Interviewer: The target is the sulfur carrier protein ThiS from bacteria, and the binder is an antibody Fv with a heavy and a light chain.
Target sequence: MNKGKSMKINLNNKEVSMAGESFSVRELLNLMHFTFPMIVVKINSRLVKKEDYERVFIGDGDNVEAIHLISGG
Starting heavy and light chains: VH: EVQLLESGPELVRLGASVKVSCKASGYDITRYIMYWVKQSHGKSLEWIGYINSRFDKISYNQKFKGKATLTVDKSSSTAFMHLNSLTSEDSAVYYCARSDRSGRVLVAMAYWGQGTSVTVSS VL: DIVMTQAAPSVPVTPGESVSISCRSSKSLVFWDGKDVLYWFLQRPGQSPQLLIYRASNRASGVPDRFSGSGSGTAFTLRISKVEAEDVGVYYCMQDVDESLTFGGGTKLDVK

Predicted starting complex, target first:
Amino acid sequence: MNKGKSMKINLNNKEVSMAGESFSVRELLNLMHFTFPMIVVKINSRLVKKEDYERVFIGDGDNVEAIHLISGG
Amino acid sequence: EVQLLESGPELVRLGASVKVSCKASGYDITRYIMYWVKQSHGKSLEWIGYINSRFDKISYNQKFKGKATLTVDKSSSTAFMHLNSLTSEDSAVYYCARSDRSGRVLVAMAYWGQGTSVTVSS
Amino acid sequence: DIVMTQAAPSVPVTPGESVSISCRSSKSLVFWDGKDVLYWFLQRPGQSPQLLIYRASNRASGVPDRFSGSGSGTAFTLRISKVEAEDVGVYYCMQDVDESLTFGGGTKLDVK
């Protein structure tokens, strides 16, 4: 019974519910306002290159890390 | 039903330009990637580029940068490919092709137009 | 660019027999998700290309199960069992692992 599609992911160790069956990485970053130039994205512990953000998709049950890289002195 | 209807054959002169259209029907043109492919007579297929109009992302095969320009008119649901400075090497059939999704998997070039023949004459 | 090589430009076959078509890539086609991004297309005479196989082994919708894909990394095979007269045409492999899509040179299936 499919009454409204949603998915749940773990985003930075917090459960997030979203409408839809999947999103590209680019879509997720836009929806979460993660637009910083120094961001690292991993899905299920695998690094996603920036050039792949529009063609790698996040789905139900994925573990996603989207982390700002902070340069320190 | 997904259909891609390309514009009719073109006979053009050396040095001129041509604009090939690909009218998409049966879906929202902004939800899928549109690819363009060249096939010279008796030869293999070459990828020209794609346009993902949802993200305004255009990617070109390096060989066709400066030769081809890809656009989408969302209101008419039509993709276009403009070829400039035509030479005899540009004579070919040009296809548009649409992506598909199978779950989390992008499927490139799942649906194809019928092709547009471009003949460059001196 | 990743070079896609189909060593046989044509393969003759008699209807009812099986045939295999090979494709090799100059680099691994394994994508981020551990799967090979390899496609097979058929272009029948006078027609547009038609997608047969994606991700090395998945049949596209409506494609008969006599078509099967196998292989990984840099070596791939399309197998056509019980070839029918309508299977005549040129078969192309293609890769899209790095957004620089390249096709093989094609293999013509010459059905009697």
Every structure and every effect discussed here comes from a structure prediction model and the way it scores the interface, and no experiment has confirmed any of it. Residues are numbered sequentially along each chain. The first mutation is heavy R101G, in CDR-H3, which swaps a long, positively charged side chain for none at all. What happens?

Designer: Predicted affinity is lower, so the starting design stays the best design so far. Heavy R101 hydrogen-bonds to S22 of the target and rests against F57, a neighboring aromatic residue. With glycine there, the model no longer places the position with confidence. The likely reason is simple: glycine has no side chain with which to make either contact.

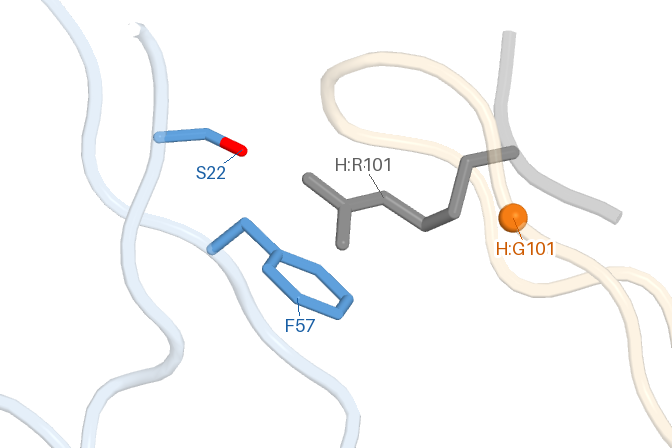
Heavy R101G, with the old side chain in gray, the new residue in orange and target residues S22 and F57 in blue. The close-ups each come from a single predicted structure, whose polar contacts are dashed; a bond that most other predictions lack is treated as absent in the text.

Interviewer: Next is light G34D, in CDR-L1. It adds a negative charge where there was no side chain. Does that matter?

Designer: Hardly. Predicted affinity is about the same, and the mutation is not carried forward. Light G34 makes only slight contact with the target's R46, whereas D34 forms a salt bridge with it. Opposite charges explain the new contact, but nothing in the contacts explains why it brings no gain. A salt bridge appearing in a model is not, by itself, an improvement.

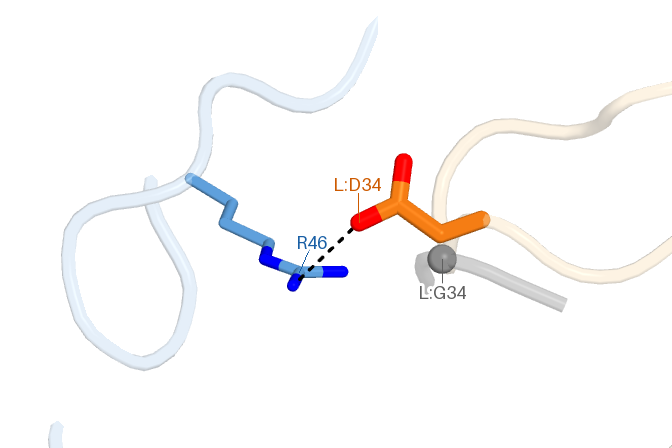
Light G34D beside target residue R46.

Interviewer: One position earlier in the same loop is light D33N. The side chain keeps its size and polarity but loses its negative charge. How does that variant fare?

Designer: It is computed to be unfavorable, and D33 stays. Light D33 has only a light touch on the target's R46, yet once it becomes asparagine the model loses confidence in where the residue sits. I infer that the negative charge is useful near a positively charged arginine, even without a close contact.

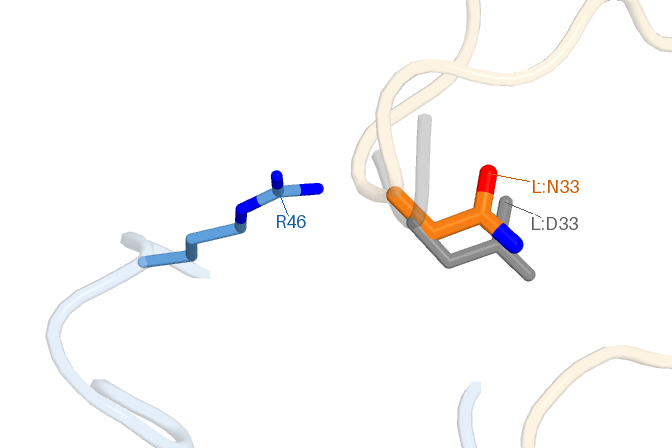
Light D33N beside target residue R46.

Interviewer: Now two mutations come together in CDR-L3: light D98R + E99R. Both acidic residues become basic ones. What is the result?

Designer: Predicted affinity is higher, and this variant becomes the best design so far. In the old version, light D98 grazes R55 of the target, and light E99 grazes E51 and R55. In the new one, R98 makes slight contact with E51 and R55, while R99 lies along R55 despite their matching charges.

There are shifts elsewhere too. Heavy R104 trades contacts with G59 and the backbone of D60 for F57, including a hydrogen bond to its backbone. Heavy L106 gains contact with R55, and heavy F55 loses contact with E54. One plausible factor is that the loop no longer holds acidic side chains near the acidic E51. The R99 pairing looks awkward, though, so the contacts give only a partial explanation, and the gain belongs to the pair rather than to either mutation.

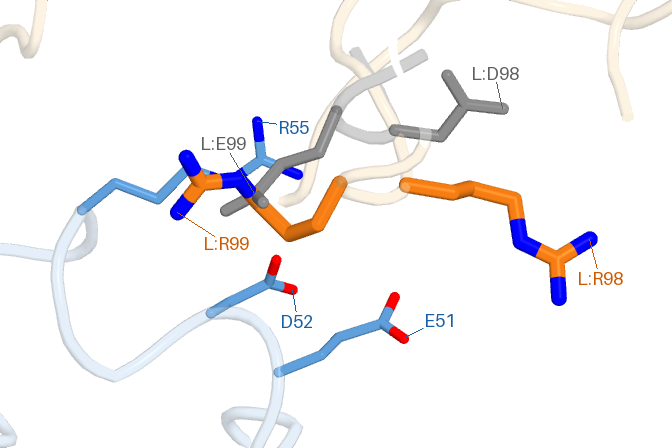
Light D98R + E99R, with target residues E51, D52 and R55.

Interviewer: With those two arginines in place, the next variant is heavy R101H + light R98K. One mutation is in CDR-H3 and the other in CDR-L3. Where does it land?

Designer: Predicted affinity is far lower, and neither mutation is kept. Heavy H101 still rests against F57 but loses the hydrogen bond to S22 that R101 makes. Light K98 keeps a slight contact with R55 and no longer reaches E51. Heavy K57 also loses its packing against E54, and heavy R104 its hydrogen bond to the backbone of F57. Histidine is shorter than arginine, which may account for the lost contact with S22, but the two mutations can't be separated here.

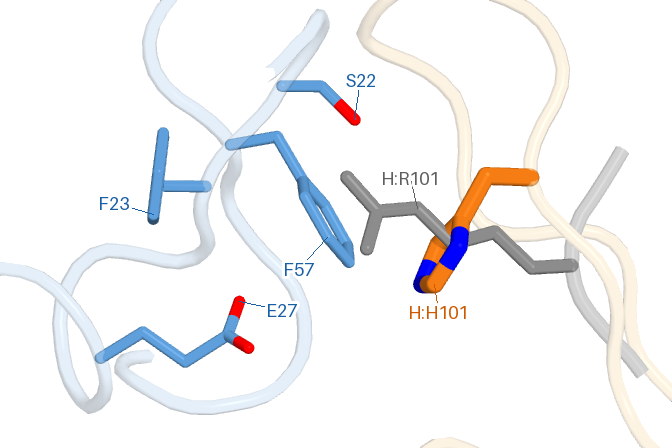
Heavy R101H from the paired variant, with target residues S22, F23, E27 and F57.

Interviewer: Heavy R101L then tests position 101 on its own, with a greasy side chain replacing the charged one. Is hydrophobic contact enough?

Designer: The prediction says no: the mutation is computed to be unfavorable. Heavy L101 keeps the packing against F57 but gives up the hydrogen bond to S22. Heavy R104 also loses its hydrogen bond to the backbone of F57, while heavy F55 regains contact with E54. Leucine's side chain cannot hydrogen-bond, so the likely cost is the polar half of what R101 does.

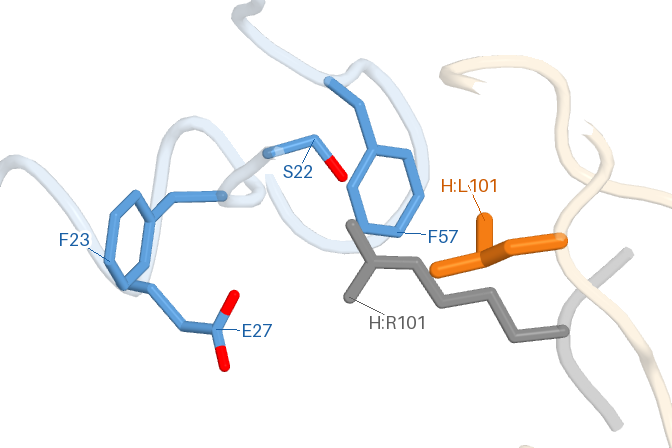
Heavy R101L, with target residues S22, F23, E27 and F57.

Interviewer: What about heavy R101Y? Tyrosine is aromatic, and it also carries a polar hydroxyl group.

Designer: Predicted affinity is lower again, so R101 remains. Heavy Y101 sits against F57 as the arginine does, but the hydrogen bond to S22 is missing. As with leucine, heavy R104 loses its hydrogen bond to the backbone of F57, and heavy F55 picks up E54. Tyrosine can hydrogen-bond in principle, but it has no positive charge, and the model shows no replacement for the S22 contact.

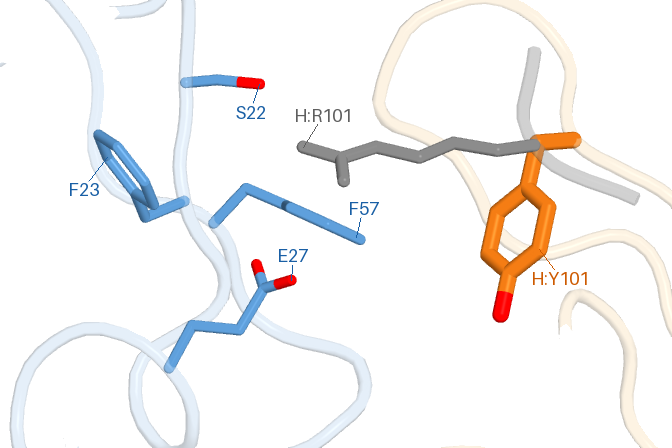
Heavy R101Y, with target residues S22, F23, E27 and F57.

Interviewer: Further along CDR-H3 is heavy R104E, a complete reversal of charge. What does the model make of it?

Designer: Predicted affinity is far lower. In the best design so far, heavy R104 forms a salt bridge with D62, hydrogen-bonds to the backbone of F57 and packs against that same residue. Heavy E104 gets no reliable placement at all. A negative side chain facing the negative D62 should be repelled, which fits the size of the drop.

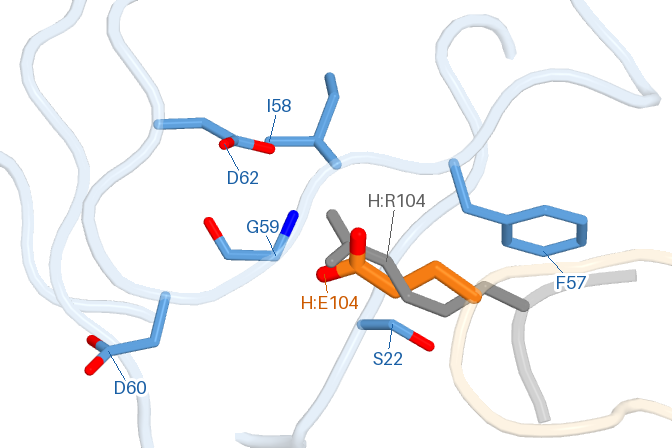
Heavy R104E, with target residues S22, F57, I58, G59, D60 and D62.

Interviewer: Turning to CDR-H2, heavy K57R exchanges one positive side chain for another. Does such a conservative mutation register?

Designer: It does. Predicted affinity is higher, and R57 joins the best design so far. Heavy K57 packs against the target's E54 and forms a salt bridge with it. Heavy R57 keeps the salt bridge and also lies against R26, although that puts two positive charges close together. Nearby, heavy N52 gains a hydrogen bond to E54. Arginine is larger and can form more hydrogen bonds than lysine, which may help it serve this mixed-charge patch.

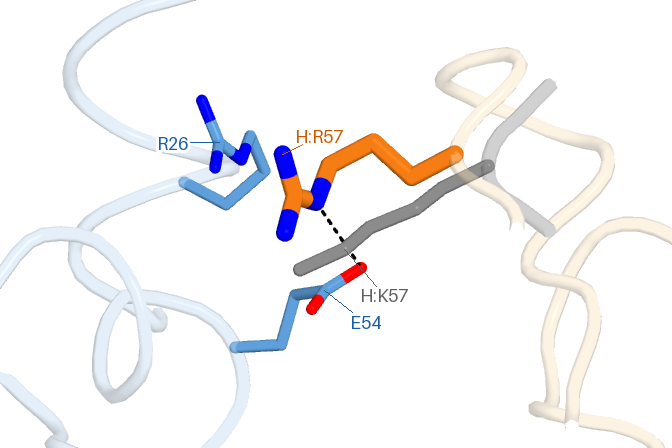
Heavy K57R, with target residues R26 and E54.

Interviewer: On that design, the next variant is heavy R104G + light R98K. How does it compare?

Designer: Predicted affinity is far lower, so both arginines stay. Heavy G104 loses the salt bridge with D62 and both contacts with F57, leaving only a faint touch on S22 and F57. Light K98 still grazes R55 but not E51, and light R99 loses its packing on R55. Removing a charged side chain that faces D62 is a likely contributor, though the variant doesn't isolate it from the lysine swap.

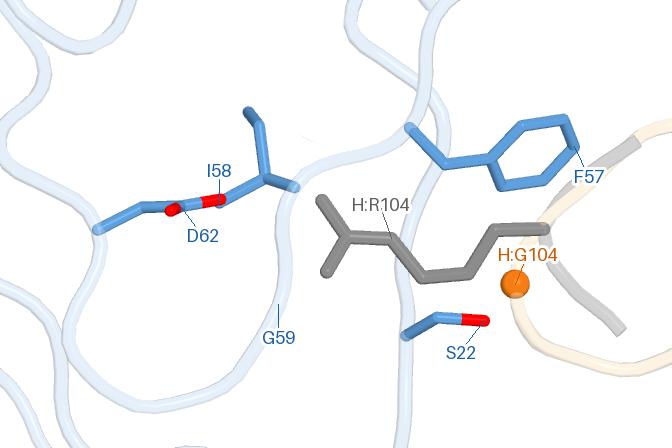
Heavy R104G from the paired variant, with target residues S22, F57, I58, G59 and D62.

Interviewer: And heavy R57M + R104A? This one takes a positive charge out of CDR-H2 and another out of CDR-H3.

Designer: It is computed to be strongly unfavorable. Heavy R57 bridges to E54 and lies against R26, while heavy R104 bridges to D62 and contacts F57. Neither M57 nor A104 is positioned with any confidence. Both replacements are uncharged, so neither could restore a salt bridge, but how the loss divides between them is unknown.

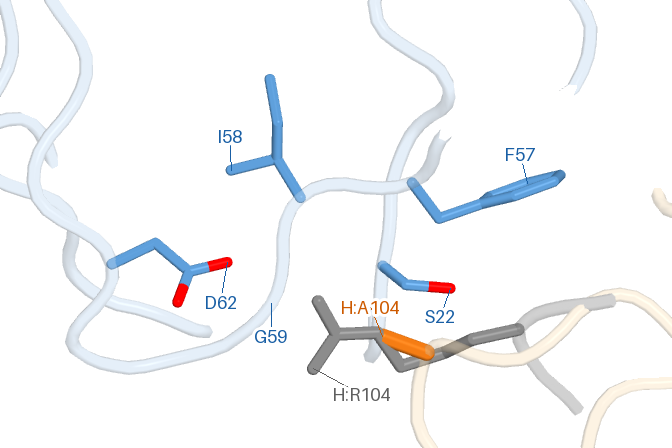
Heavy R104A from the paired variant, with target residues S22, F57, I58, G59 and D62.

Interviewer: Back in CDR-L1, light F31T replaces a large aromatic ring with a small polar side chain. What follows?

Designer: A large drop in predicted affinity, and F31 is retained. Light F31 packs against D52, R55 and V56 of the target. For T31, the model offers no dependable position. Threonine is much smaller and has no ring, so it probably cannot cover the same surface.

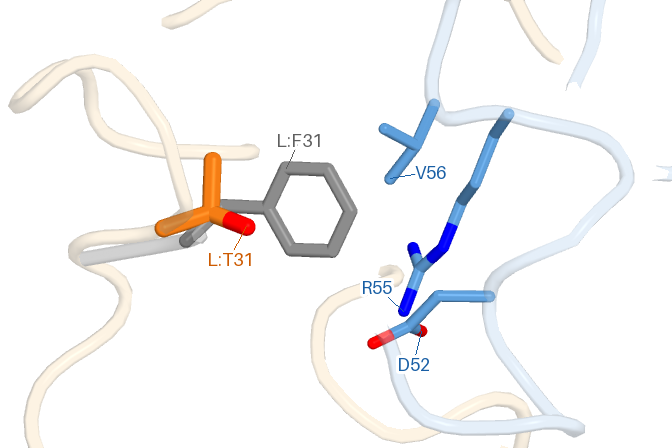
Light F31T, with the variant laid onto the earlier design's pose, beside target residues D52, R55 and V56.

Interviewer: Light D96E, in CDR-L3, keeps the negative charge and lengthens the side chain. Is there any effect?

Designer: Predicted affinity is essentially unchanged, so the best design so far stands. Light D96 forms a salt bridge with R55, and its backbone hydrogen-bonds to the same residue. E96 keeps the backbone bond and packs on R55, but the salt bridge disappears. Light R99 also loses its contact with R55, and heavy N52 its hydrogen bond to E54. The contacts don't show why these losses carry no net cost.

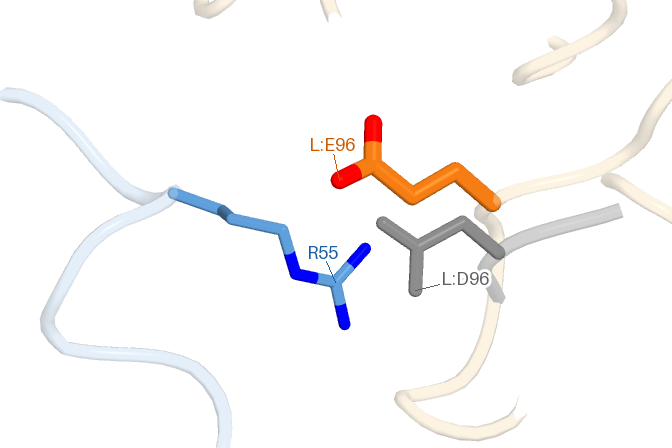
Light D96E beside target residue R55.

Interviewer: The next pair is heavy F55I + R104V, with both new side chains hydrophobic and branched. What does the prediction say?

Designer: Predicted affinity is lower. Heavy F55 packs on R26, E27 and N30, whereas I55 packs on R26, E27 and E54. Heavy V104 still touches F57 but loses the salt bridge with D62 and the hydrogen bond to the F57 backbone. Heavy R101 also loses a salt bridge with E27. An uncharged valine can't pair with D62, a likely part of the cost, but the share due to F55I can't be read from this variant.

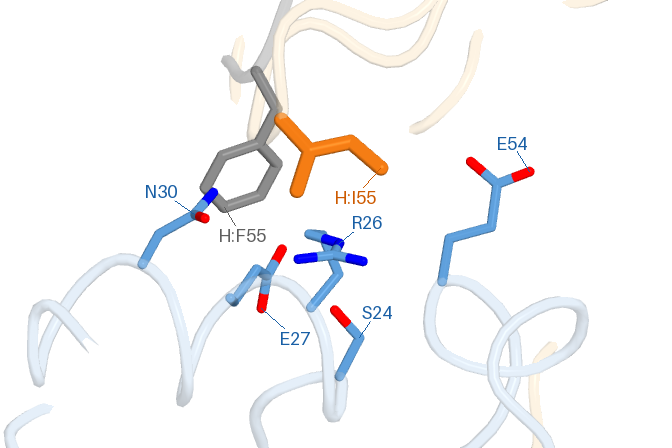
Heavy F55I from the paired variant, with the old binder laid onto the new pose, beside target residues S24, R26, E27, N30 and E54.

Interviewer: Light D96G returns to position 96 and removes the side chain altogether. How does that turn out?

Designer: It is computed to be favorable, and G96 is carried forward. The salt bridge between light D96 and R55 is gone, but the backbone hydrogen bond to R55 remains. Heavy N52 now packs on E54, and heavy R104 forms a backbone-to-backbone hydrogen bond with F57 and packs on G59. On the other side of the ledger, light W32 loses a backbone hydrogen bond to R46. The contacts don't clearly explain the gain, though they do suggest that the backbone bond can persist without an acidic side chain.

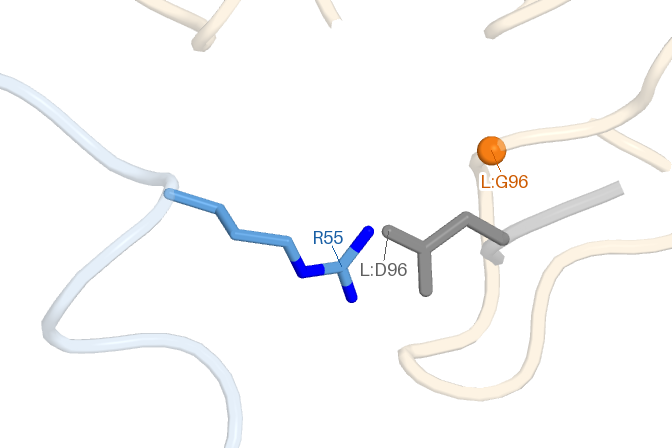
Light D96G beside target residue R55.

Interviewer: So which design finishes as the best overall?

Designer: The one carrying heavy K57R and light D96G + D98R + E99R. Its predicted affinity is far higher than the starting design's, and the model is moderately confident in the interface.
Final heavy and light chains: VH: EVQLLESGPELVRLGASVKVSCKASGYDITRYIMYWVKQSHGKSLEWIGYINSRFDRISYNQKFKGKATLTVDKSSSTAFMHLNSLTSEDSAVYYCARSDRSGRVLVAMAYWGQGTSVTVSS VL: DIVMTQAAPSVPVTPGESVSISCRSSKSLVFWDGKDVLYWFLQRPGQSPQLLIYRASNRASGVPDRFSGSGSGTAFTLRISKVEAEDVGVYYCMQGVRRSLTFGGGTKLDVK

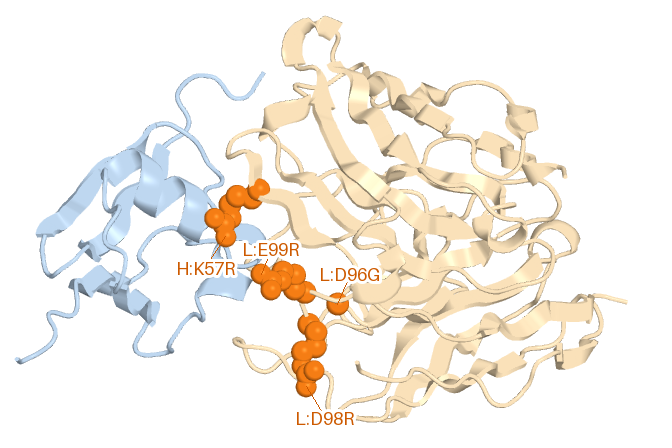
The whole final complex, with the target in pale blue, the binder in pale orange and the side chains that differ from the start as orange spheres.

Interviewer: What, then, does this target want from a binder?

Designer: The predictions favor positive charge from the heavy chain. Position 101 wants arginine, which pairs polar contact at S22 with packing on F57: glycine, leucine and tyrosine each score lower alone, as does histidine alongside light R98K. Position 104 also favors arginine, facing D62. Glutamate there is strongly unfavorable by itself, while glycine, alanine and valine were tried only with other mutations. At 57, arginine is predicted to beat lysine beside E54; methionine appears only in a pair.

On the light chain, F31 supplies an aromatic surface for D52, R55 and V56, and small, polar threonine is a poor substitute. W32 packs on I43, R46, V48 and V56 in the final model, but no mutation tests it. D33 is best left acidic near R46, while an added acid at 34 brings no benefit. Position 96 tolerates glutamate and favors glycine, so its salt bridge with R55 seems dispensable. At 98 and 99, two arginines are favored over two acids, but only as a pair.

The main things to avoid are an acid at heavy 104, the loss of arginine at heavy 101 and the loss of the ring at light 31. Heavy F55 remains an open question, since its only replacement came with a change at 104.